The target is dTMP kinase from Hexamita inflata: MPGQFIVVEGLDRCGKDTQINLLLQSMPDAIKFNFPNEQLESGRKCRQYLLQQIQLTDFEINELYALNRRETMPEIVKLLNENKTVICSRYAFSGVAYTSAKGNMTLEEALQADKGILIPNITLFIYSEPKDIQQRFNGNDRYENVEFQEKVLNQFRQIKNHRGVGQWKEILVNKGIEETFKEVKQAIQECTETGVKYGLFE

The starting binder is a nanobody of 118 residues: QVQLQESGGGLVQAGGSLRLSCAGSGRDIDDLEMAWFRQAPGKEREFVSSINSSGSDTVYRDSVKGRFTIARDNAANAVYLQMNSLKPEDTAVYYCAAVNLAEAATYWGQGTQVTVSS

The predicted pose of the binder on its target:
């Protein structure tokens, strides 16, 4: 059986990384990917942009992140064809959601550059309501980006319903780490999709 | 989003030292690359130094290498810039920045003034 391409998405500070670490422990042959992929020049340029070492418009940085993902596809395809599971911490969905939430590009404009790359066999979206995240900070600090995180959540929900995104499973974090991981494992076990499938957003 | 607050700036004689601090609030910074920038009057903001999330990799602007040291304390949710052998050309507002590479976002502090007198 070809390997599975599993994407893990989530809002900021919702336990996404904890769940990825648990998955990697339970699947010792799985390979983790992070974007941007800094083994490539395009990924290193994304960092240069964020450190103001180069100047790019919002459109140009969106294109650069998408180029980095597209350039990474052959490596992922090779691993899937070698029957390796790939666990990707954030993907094009993060790129599109955060870009469109900033308000300078529409969701449809932001997703164009990623059209045609791999469709994940499953995407796990791990989230808490932004207001609930704010409550966890002590009352002396306000989590001032609740409005922005609500915009991001709304963009992810629009992406979930877009054509060409593959299987999508929302997992609300409200029961602790172990119960959340049981839901994560069950979603993957119920996914029958495997192997290489192109056509993201098409 | 993270809020960043710089402190430790002030007036110092050439050859002196200052230590800048940057405190994060609103979220932990332990997964973010942290950086210091500076801006002198009438000039563009320029990169000074950066440190990756684990603290194992640091980068310095050539003109400060050997004089400035960036460090982080993730338990205190803070980043520091030790500035030694200060020169008048180091006079600037110093900004702390947090870089979230996955979100393609940089978060900025409000800055702290450093003035180096001859």
């Amino acid at each position: 059986m070809p390997g599975q391409f599993i994407v893990v998405e989530g809002l900021d500070r919702c336990g996404k990384d904890t769940q990825i670490n648990l998955l990697l422990q339970s699947m010792p042959d799985a390979i983790k990917f992070n974007f941007p992929n800094e083994q490539l020049e395009s990924g290193r340029k994304c960092r240069q942009y964020l450190l103001q070492q180069i100047q790019l418009t919002d459109f140009e940085i969106n294109e650069l992140y998408a180029l980095n993902r597209r350039e990474t596809m052959p490596e992922i395809v090779k691993l899937l064809n070698e029957n390796k599971t790939v666990i990707c911490s954030r993907y094009a969905f993060s790129g599109v959601a955060y870009t469109s939430a900033k308000g300078n590009m529409t969701l449809e404009e932001a997703l164009q550059a990623d059209k045609g790359i791999l469709i994940p066999n499953i995407t796990l979206f791990i989230y808490s309501e932004p207001k609930d995240i704010q409550q966890r900070f002590n009352g002396n600090d306000r989590y001032e980006n609740v409005e922005f995180q609500e915009k991001v959540l709304n963009q992810f929900r629009q992406i979930k319903n877009h054509r060409g995104v593959g299987q999508w499973k929302e997992i609300l974090v409200n029961k602790g780490i172990e119960e959340t991981f049981k839901e994560v494992k069950q979603a993957i076990q119920e996914c029958t999709e495997t192997g290489v499938k192109y056509g993201l957003f098409e | 989003q993270v809020q960043l607050q710089e402190s430790g700036g002030g007036l110092v004689q050439a050859g002196g030292s200052l230590r800048l601090s940057c405190a994060g609030s609103g979220r932990d910074i332990d997964d973010l690359e942290m950086a210091w920038f500076r801006q002198a009057p009438g000039k563009e903001r320029e990169f000074v130094s950066s440190i990756n999330s684990s603290g194992s990799d640091t980068v310095y602007r050539d003109s400060v290498k050997g004089r400035f040291t960036i460090a982080r304390d993730n338990a205190a949710n803070a980043v520091y810039l030790q500035m030694n052998s200060l020169k008048p050309e180091d006079t600037a507002v110093y900004y702390c920045a947090a870089v979230n590479l996955a979100e393609a976002a940089t978060y900025w502090g409000q800055g702290t003034q450093v003035t180096v007198s001859s």

Residues are numbered sequentially along each chain, without an antibody numbering scheme. All structures are computed, so every effect on binding is a prediction rather than a measurement.

The site on the target combines helices and loops. Binder CDR1 meets a charged patch containing Asp12, Arg13 and Asp17, while CDR3 lies against Pro36, Arg47, Leu50, Tyr65 and Tyr98. The binder's framework reaches target Leu51 and Gln52. Each candidate is built on, and compared with, the best design so far, called the reference.

With glutamate 103 mutated to isoleucine, the binder is predicted to outbind the reference, and the mutation is kept. The CDR3 glutamate packs on target Tyr98 but lies near the like charge of Asp12. Isoleucine retains Tyr98 and adds Arg90, plausibly exchanging repulsion for nonpolar packing.

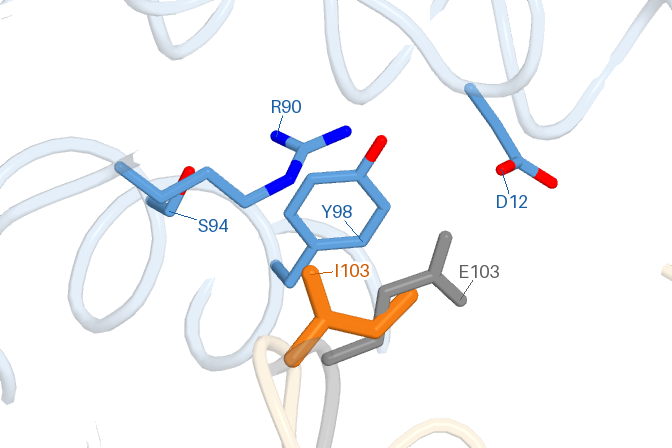
Glutamate 103 (old side chain, gray) to isoleucine (new, orange), with target Asp12, Arg90, Ser94 and Tyr98 (blue). Throughout, dashed lines are the polar contacts of just the one model drawn; the description keeps to bonds found in a majority of the models.

The candidate carrying alanine 104 to tyrosine is expected to bind far more weakly than the reference. Both CDR3 residues touch target Tyr65 and make a backbone hydrogen bond to Lys102. The ring adds Leu50 and a hydrogen bond to Thr99, so the contacts do not explain the loss; crowding is a possibility.

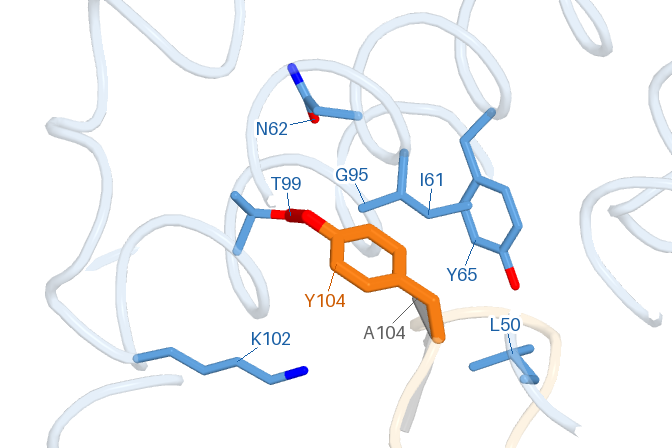
Alanine 104 to tyrosine, with target Leu50, Tyr65, Thr99 and Lys102.

Next is serine 50 to tryptophan, predicted to be tighter than the reference and carried forward. This CDR2 serine has no stable contact, whereas tryptophan reaches target Arg47. A broad aromatic ring suits arginine's long chain and flat, charged tip, which may account for the gain.

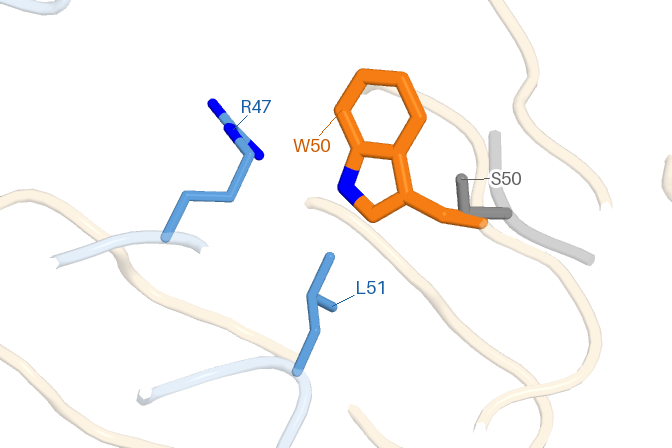
Serine 50 to tryptophan, with target Arg47 and Leu51.

With isoleucine 103 to glycine and alanine 104 to proline, modelled binding falls far below the reference. The binder takes a different pose: position 103 leaves target Arg90 and Tyr98 and only grazes Leu50, while position 104 moves from Tyr65 to Leu51. Lost packing and altered backbone flexibility could both contribute.

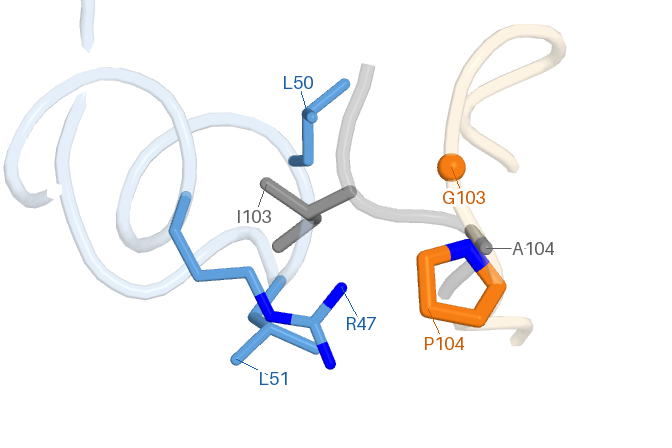
Isoleucine 103 to glycine and alanine 104 to proline, with the old binder laid onto the new pose beside target Arg47, Leu50 and Leu51.

A candidate returning isoleucine 103 to glutamate is predicted to underperform the reference by a wide margin. Glutamate keeps target Tyr98 and gains Phe148 and a backbone hydrogen bond to Lys102, but gives up Arg90 and again approaches Asp12. Binder Leu101 also loses target Cys46 and Arg47, suggesting that the charge unsettles the loop.

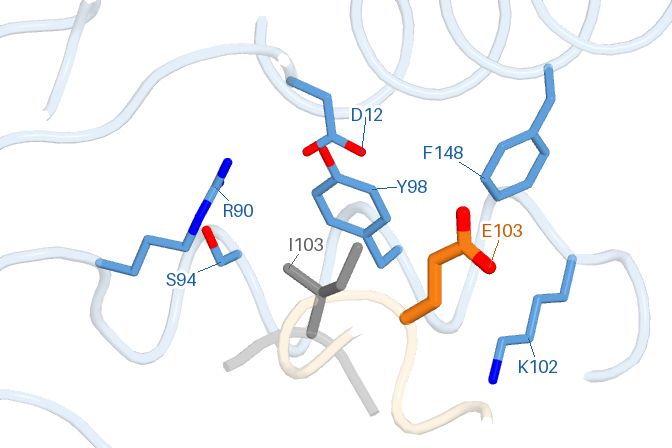
Isoleucine 103 to glutamate, with target Asp12, Arg90, Tyr98, Lys102 and Phe148.

Aspartate 31 to asparagine, together with threonine 106 to valine, gives a computed improvement, and both are kept. In CDR1, position 31 sheds a repulsion from target Asp12 and a salt bridge to Arg13, and now skims Asp17. In CDR3, valine packs against target Leu50, which threonine only brushes. Binder Phe47 gains target Gln53, while binder Asp28, Asp30 and Glu33 lose salt bridges. This comparison cannot separate the two mutations.

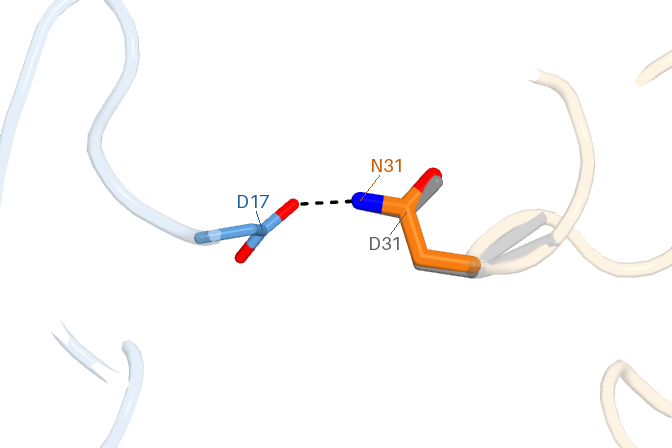
Aspartate 31 to asparagine, with the old binder laid onto the new pose beside target Asp17.

With valine 99 mutated to isoleucine, the binder is expected to underperform the reference. Both CDR3 side chains rest on target Leu50. Binder Glu33 regains its salt bridge to target Arg47, but binder Phe47 loses target Gln53, so the larger beta-branched residue may shift the fit.

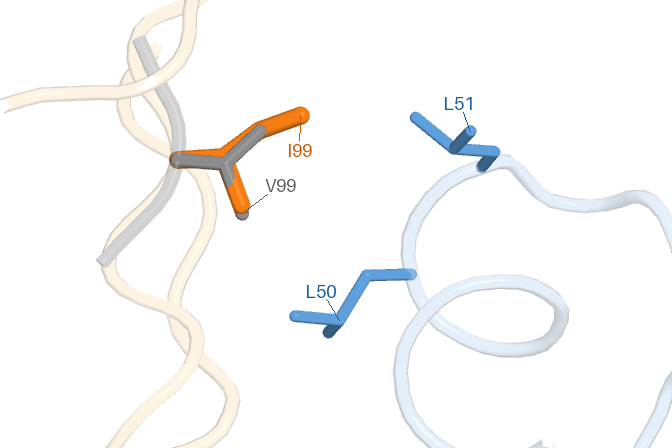
Valine 99 to isoleucine, with target Leu50 and Leu51.

The candidate carrying leucine 101 to methionine outperforms the reference in predicted binding and replaces it. Either CDR3 residue contacts target Pro36, Glu38, Cys46, Arg47 and Leu50, with a backbone hydrogen bond to Tyr65. Unchanged partners offer no explanation, although flexible, unbranched methionine may fill this pocket more comfortably.

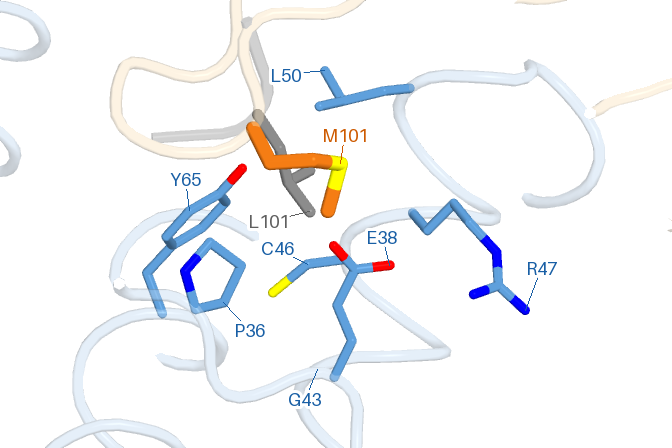
Leucine 101 to methionine, with target Pro36, Glu38, Cys46, Arg47, Leu50 and Tyr65.

Isoleucine 103 to glutamate, tested on this new background, is predicted to be looser than the reference. Glutamate now forms a salt bridge with target Arg90 and hydrogen bonds to Tyr98 and Lys102, yet remains close to Asp12. These bonds apparently fail to repay the repulsion and the cost of stripping water from a charge.

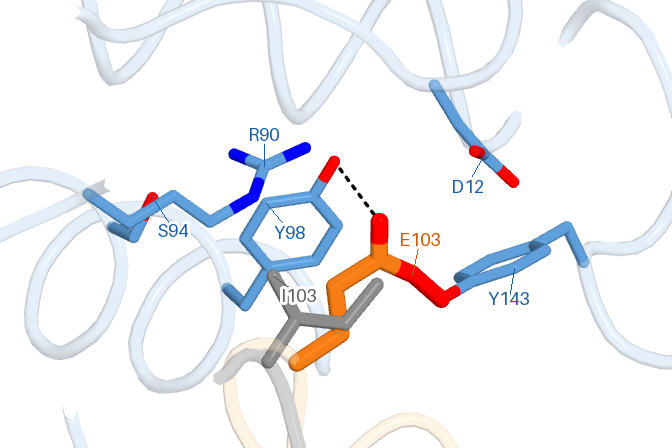
Isoleucine 103 to glutamate, with target Asp12, Arg90 and Tyr98.

With glutamate 33 to phenylalanine and alanine 105 to serine, computed binding is far weaker than the reference. Phenylalanine removes a CDR1 charge near target Glu38 but finds no lasting partner. In CDR3, serine just reaches target Leu50, where alanine has no stable contact. Binder Met101 loses target Glu38, and neither mutation can be singled out.

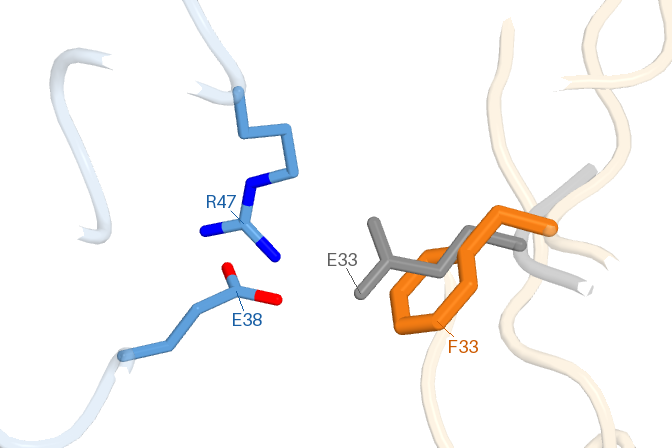
Glutamate 33 to phenylalanine, with target Glu38 and Arg47.

The candidate carrying alanine 105 to proline is predicted to fall far short of the reference, and no reliable pose emerges. Since the alanine has no consistent target contact, the likely cause is conformational: proline restricts the backbone and may distort CDR3.

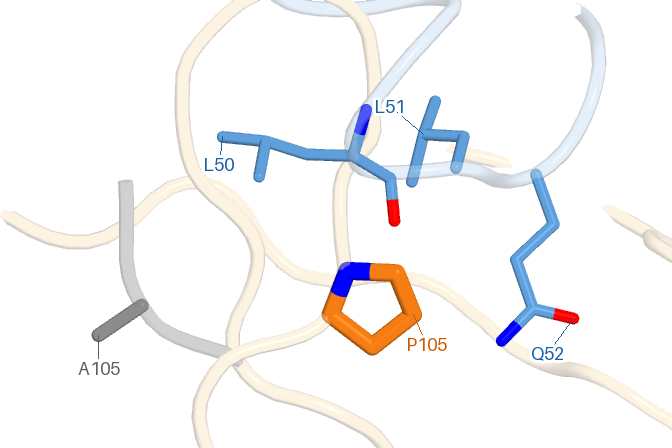
Alanine 105 to proline, laid onto the earlier pose beside target Leu50, Leu51 and Gln52.

Valine 99 to leucine is probably indistinguishable from the reference in modelled binding, so valine stays. Leucine retains target Leu50 and adds Leu51, while binder Met101 loses target Glu38. Given the isoleucine result, shape seems to matter here more than size.

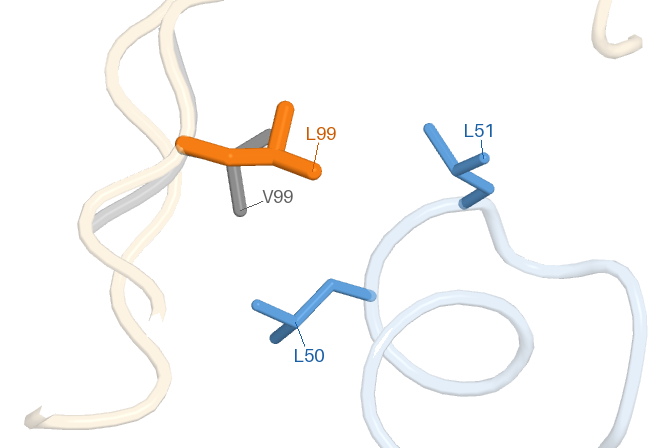
Valine 99 to leucine, with target Leu50 and Leu51.

With glutamate 33 mutated to tyrosine alone, the binder is expected to be far weaker than the reference. Tyrosine replaces the like-charge approach to target Glu38 with packing and a hydrogen bond, but binder Met101 loses target Glu38 and Cys46. As with phenylalanine, a ring here may intrude on the methionine's pocket.

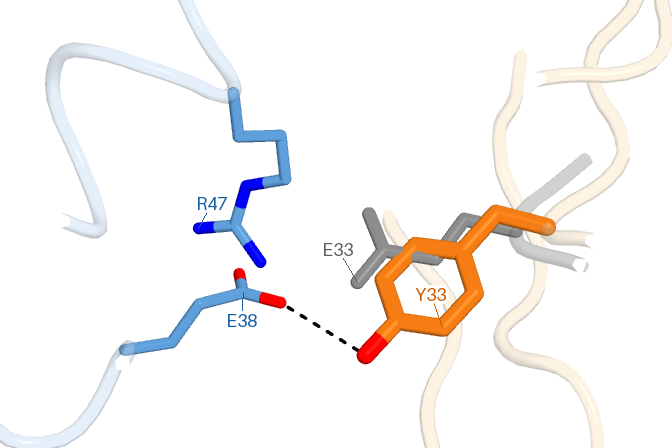
Glutamate 33 to tyrosine, with target Glu38 and Arg47.

The candidate carrying glycine 26 to tyrosine roughly matches the reference in predicted binding and is not kept. This CDR1 position bonds to target Arg13 through its backbone in both cases, and the ring adds no contact.

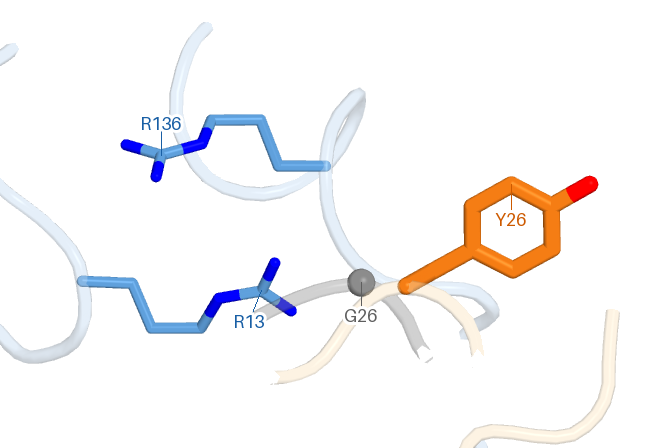
Glycine 26 to tyrosine, with target Arg13 and Arg136.

Alanine 102 to valine, paired with isoleucine 103 to tyrosine, is computed to be far looser than the reference. Valine keeps alanine's contact with target Arg90. Tyrosine retains Tyr98 but trades Arg90 for packing and a hydrogen bond with Asp12. Binder Arg27 and Asn31 lose contacts with target Arg13 and Asp17, respectively, so the combined bulk may displace CDR1.

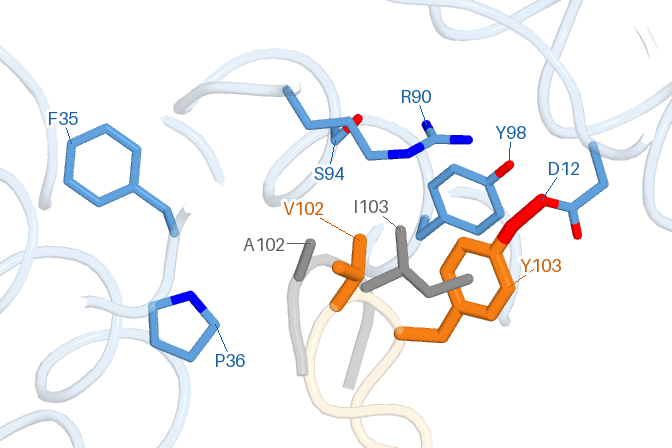
Alanine 102 to valine and isoleucine 103 to tyrosine, with target Asp12, Phe35, Arg90 and Tyr98.

With asparagine 31 returned to aspartate, the binder is predicted to match the reference, and asparagine stays. A hydrogen bond to target Asp17 becomes a like-charge approach at little apparent cost. This hints that binder Val106 supplied the earlier paired gain, although the background has since changed.

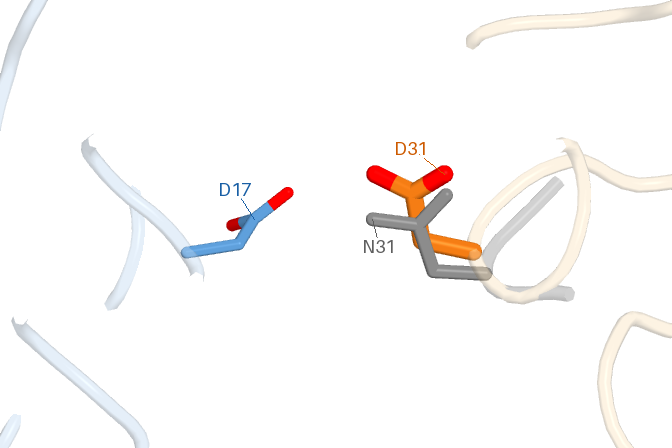
Asparagine 31 to aspartate, with target Asp17.

The candidate carrying arginine 27 to tyrosine is expected to bind about as well as the reference, which stands. This CDR1 position still packs on target Arg13 but loses its salt bridge to Asp12, suggesting that the ion pair contributes little overall.

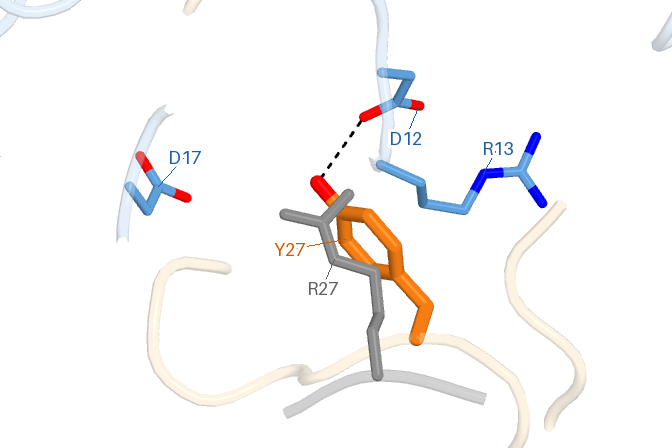
Arginine 27 to tyrosine, with target Asp12, Arg13 and Asp17.

The best design carries Asn31, Trp50, Met101, Ile103 and Val106. It has a confidently modelled interface and is predicted to bind far better than the starting nanobody: QVQLQESGGGLVQAGGSLRLSCAGSGRDIDNLEMAWFRQAPGKEREFVSWINSSGSDTVYRDSVKGRFTIARDNAANAVYLQMNSLKPEDTAVYYCAAVNMAIAAVYWGQGTQVTVSS

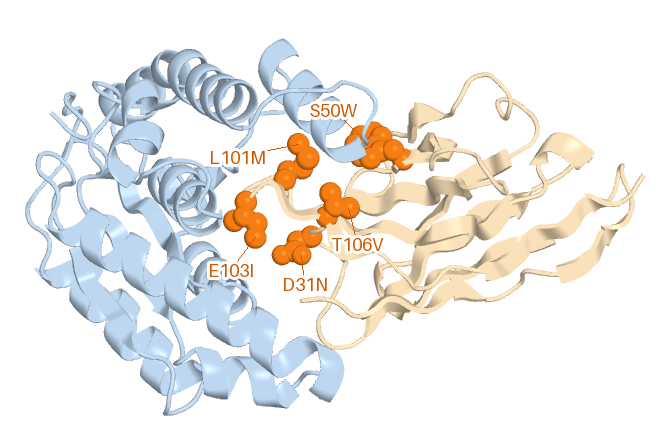
The final complex, with the target pale blue, the binder pale orange and side chains that differ from the start as orange spheres.

For this target, the predictions favor well-fitted nonpolar side chains, chiefly in CDR3. Binder position 101 prefers methionine in the pocket around target Pro36, Cys46, Arg47 and Leu50, and position 103 prefers isoleucine against target Arg90 and Tyr98. Valines at binder positions 99 and 106 cover target Leu50, with leucine tolerated at 99. Tryptophan at binder position 50 lies against target Arg47 and Leu51. Alanine remains the safest choice at binder positions 102, 104 and 105, while positions 26, 27 and 31 accept the substitutions tested.

The predictions disfavor glutamate at binder position 103 beside target Asp12, aromatic rings at 33 or 104, isoleucine at 99 and proline at 105. Extra hydrogen bonds and salt bridges do not reliably help, and appear to matter less than preserving the fit of CDR3.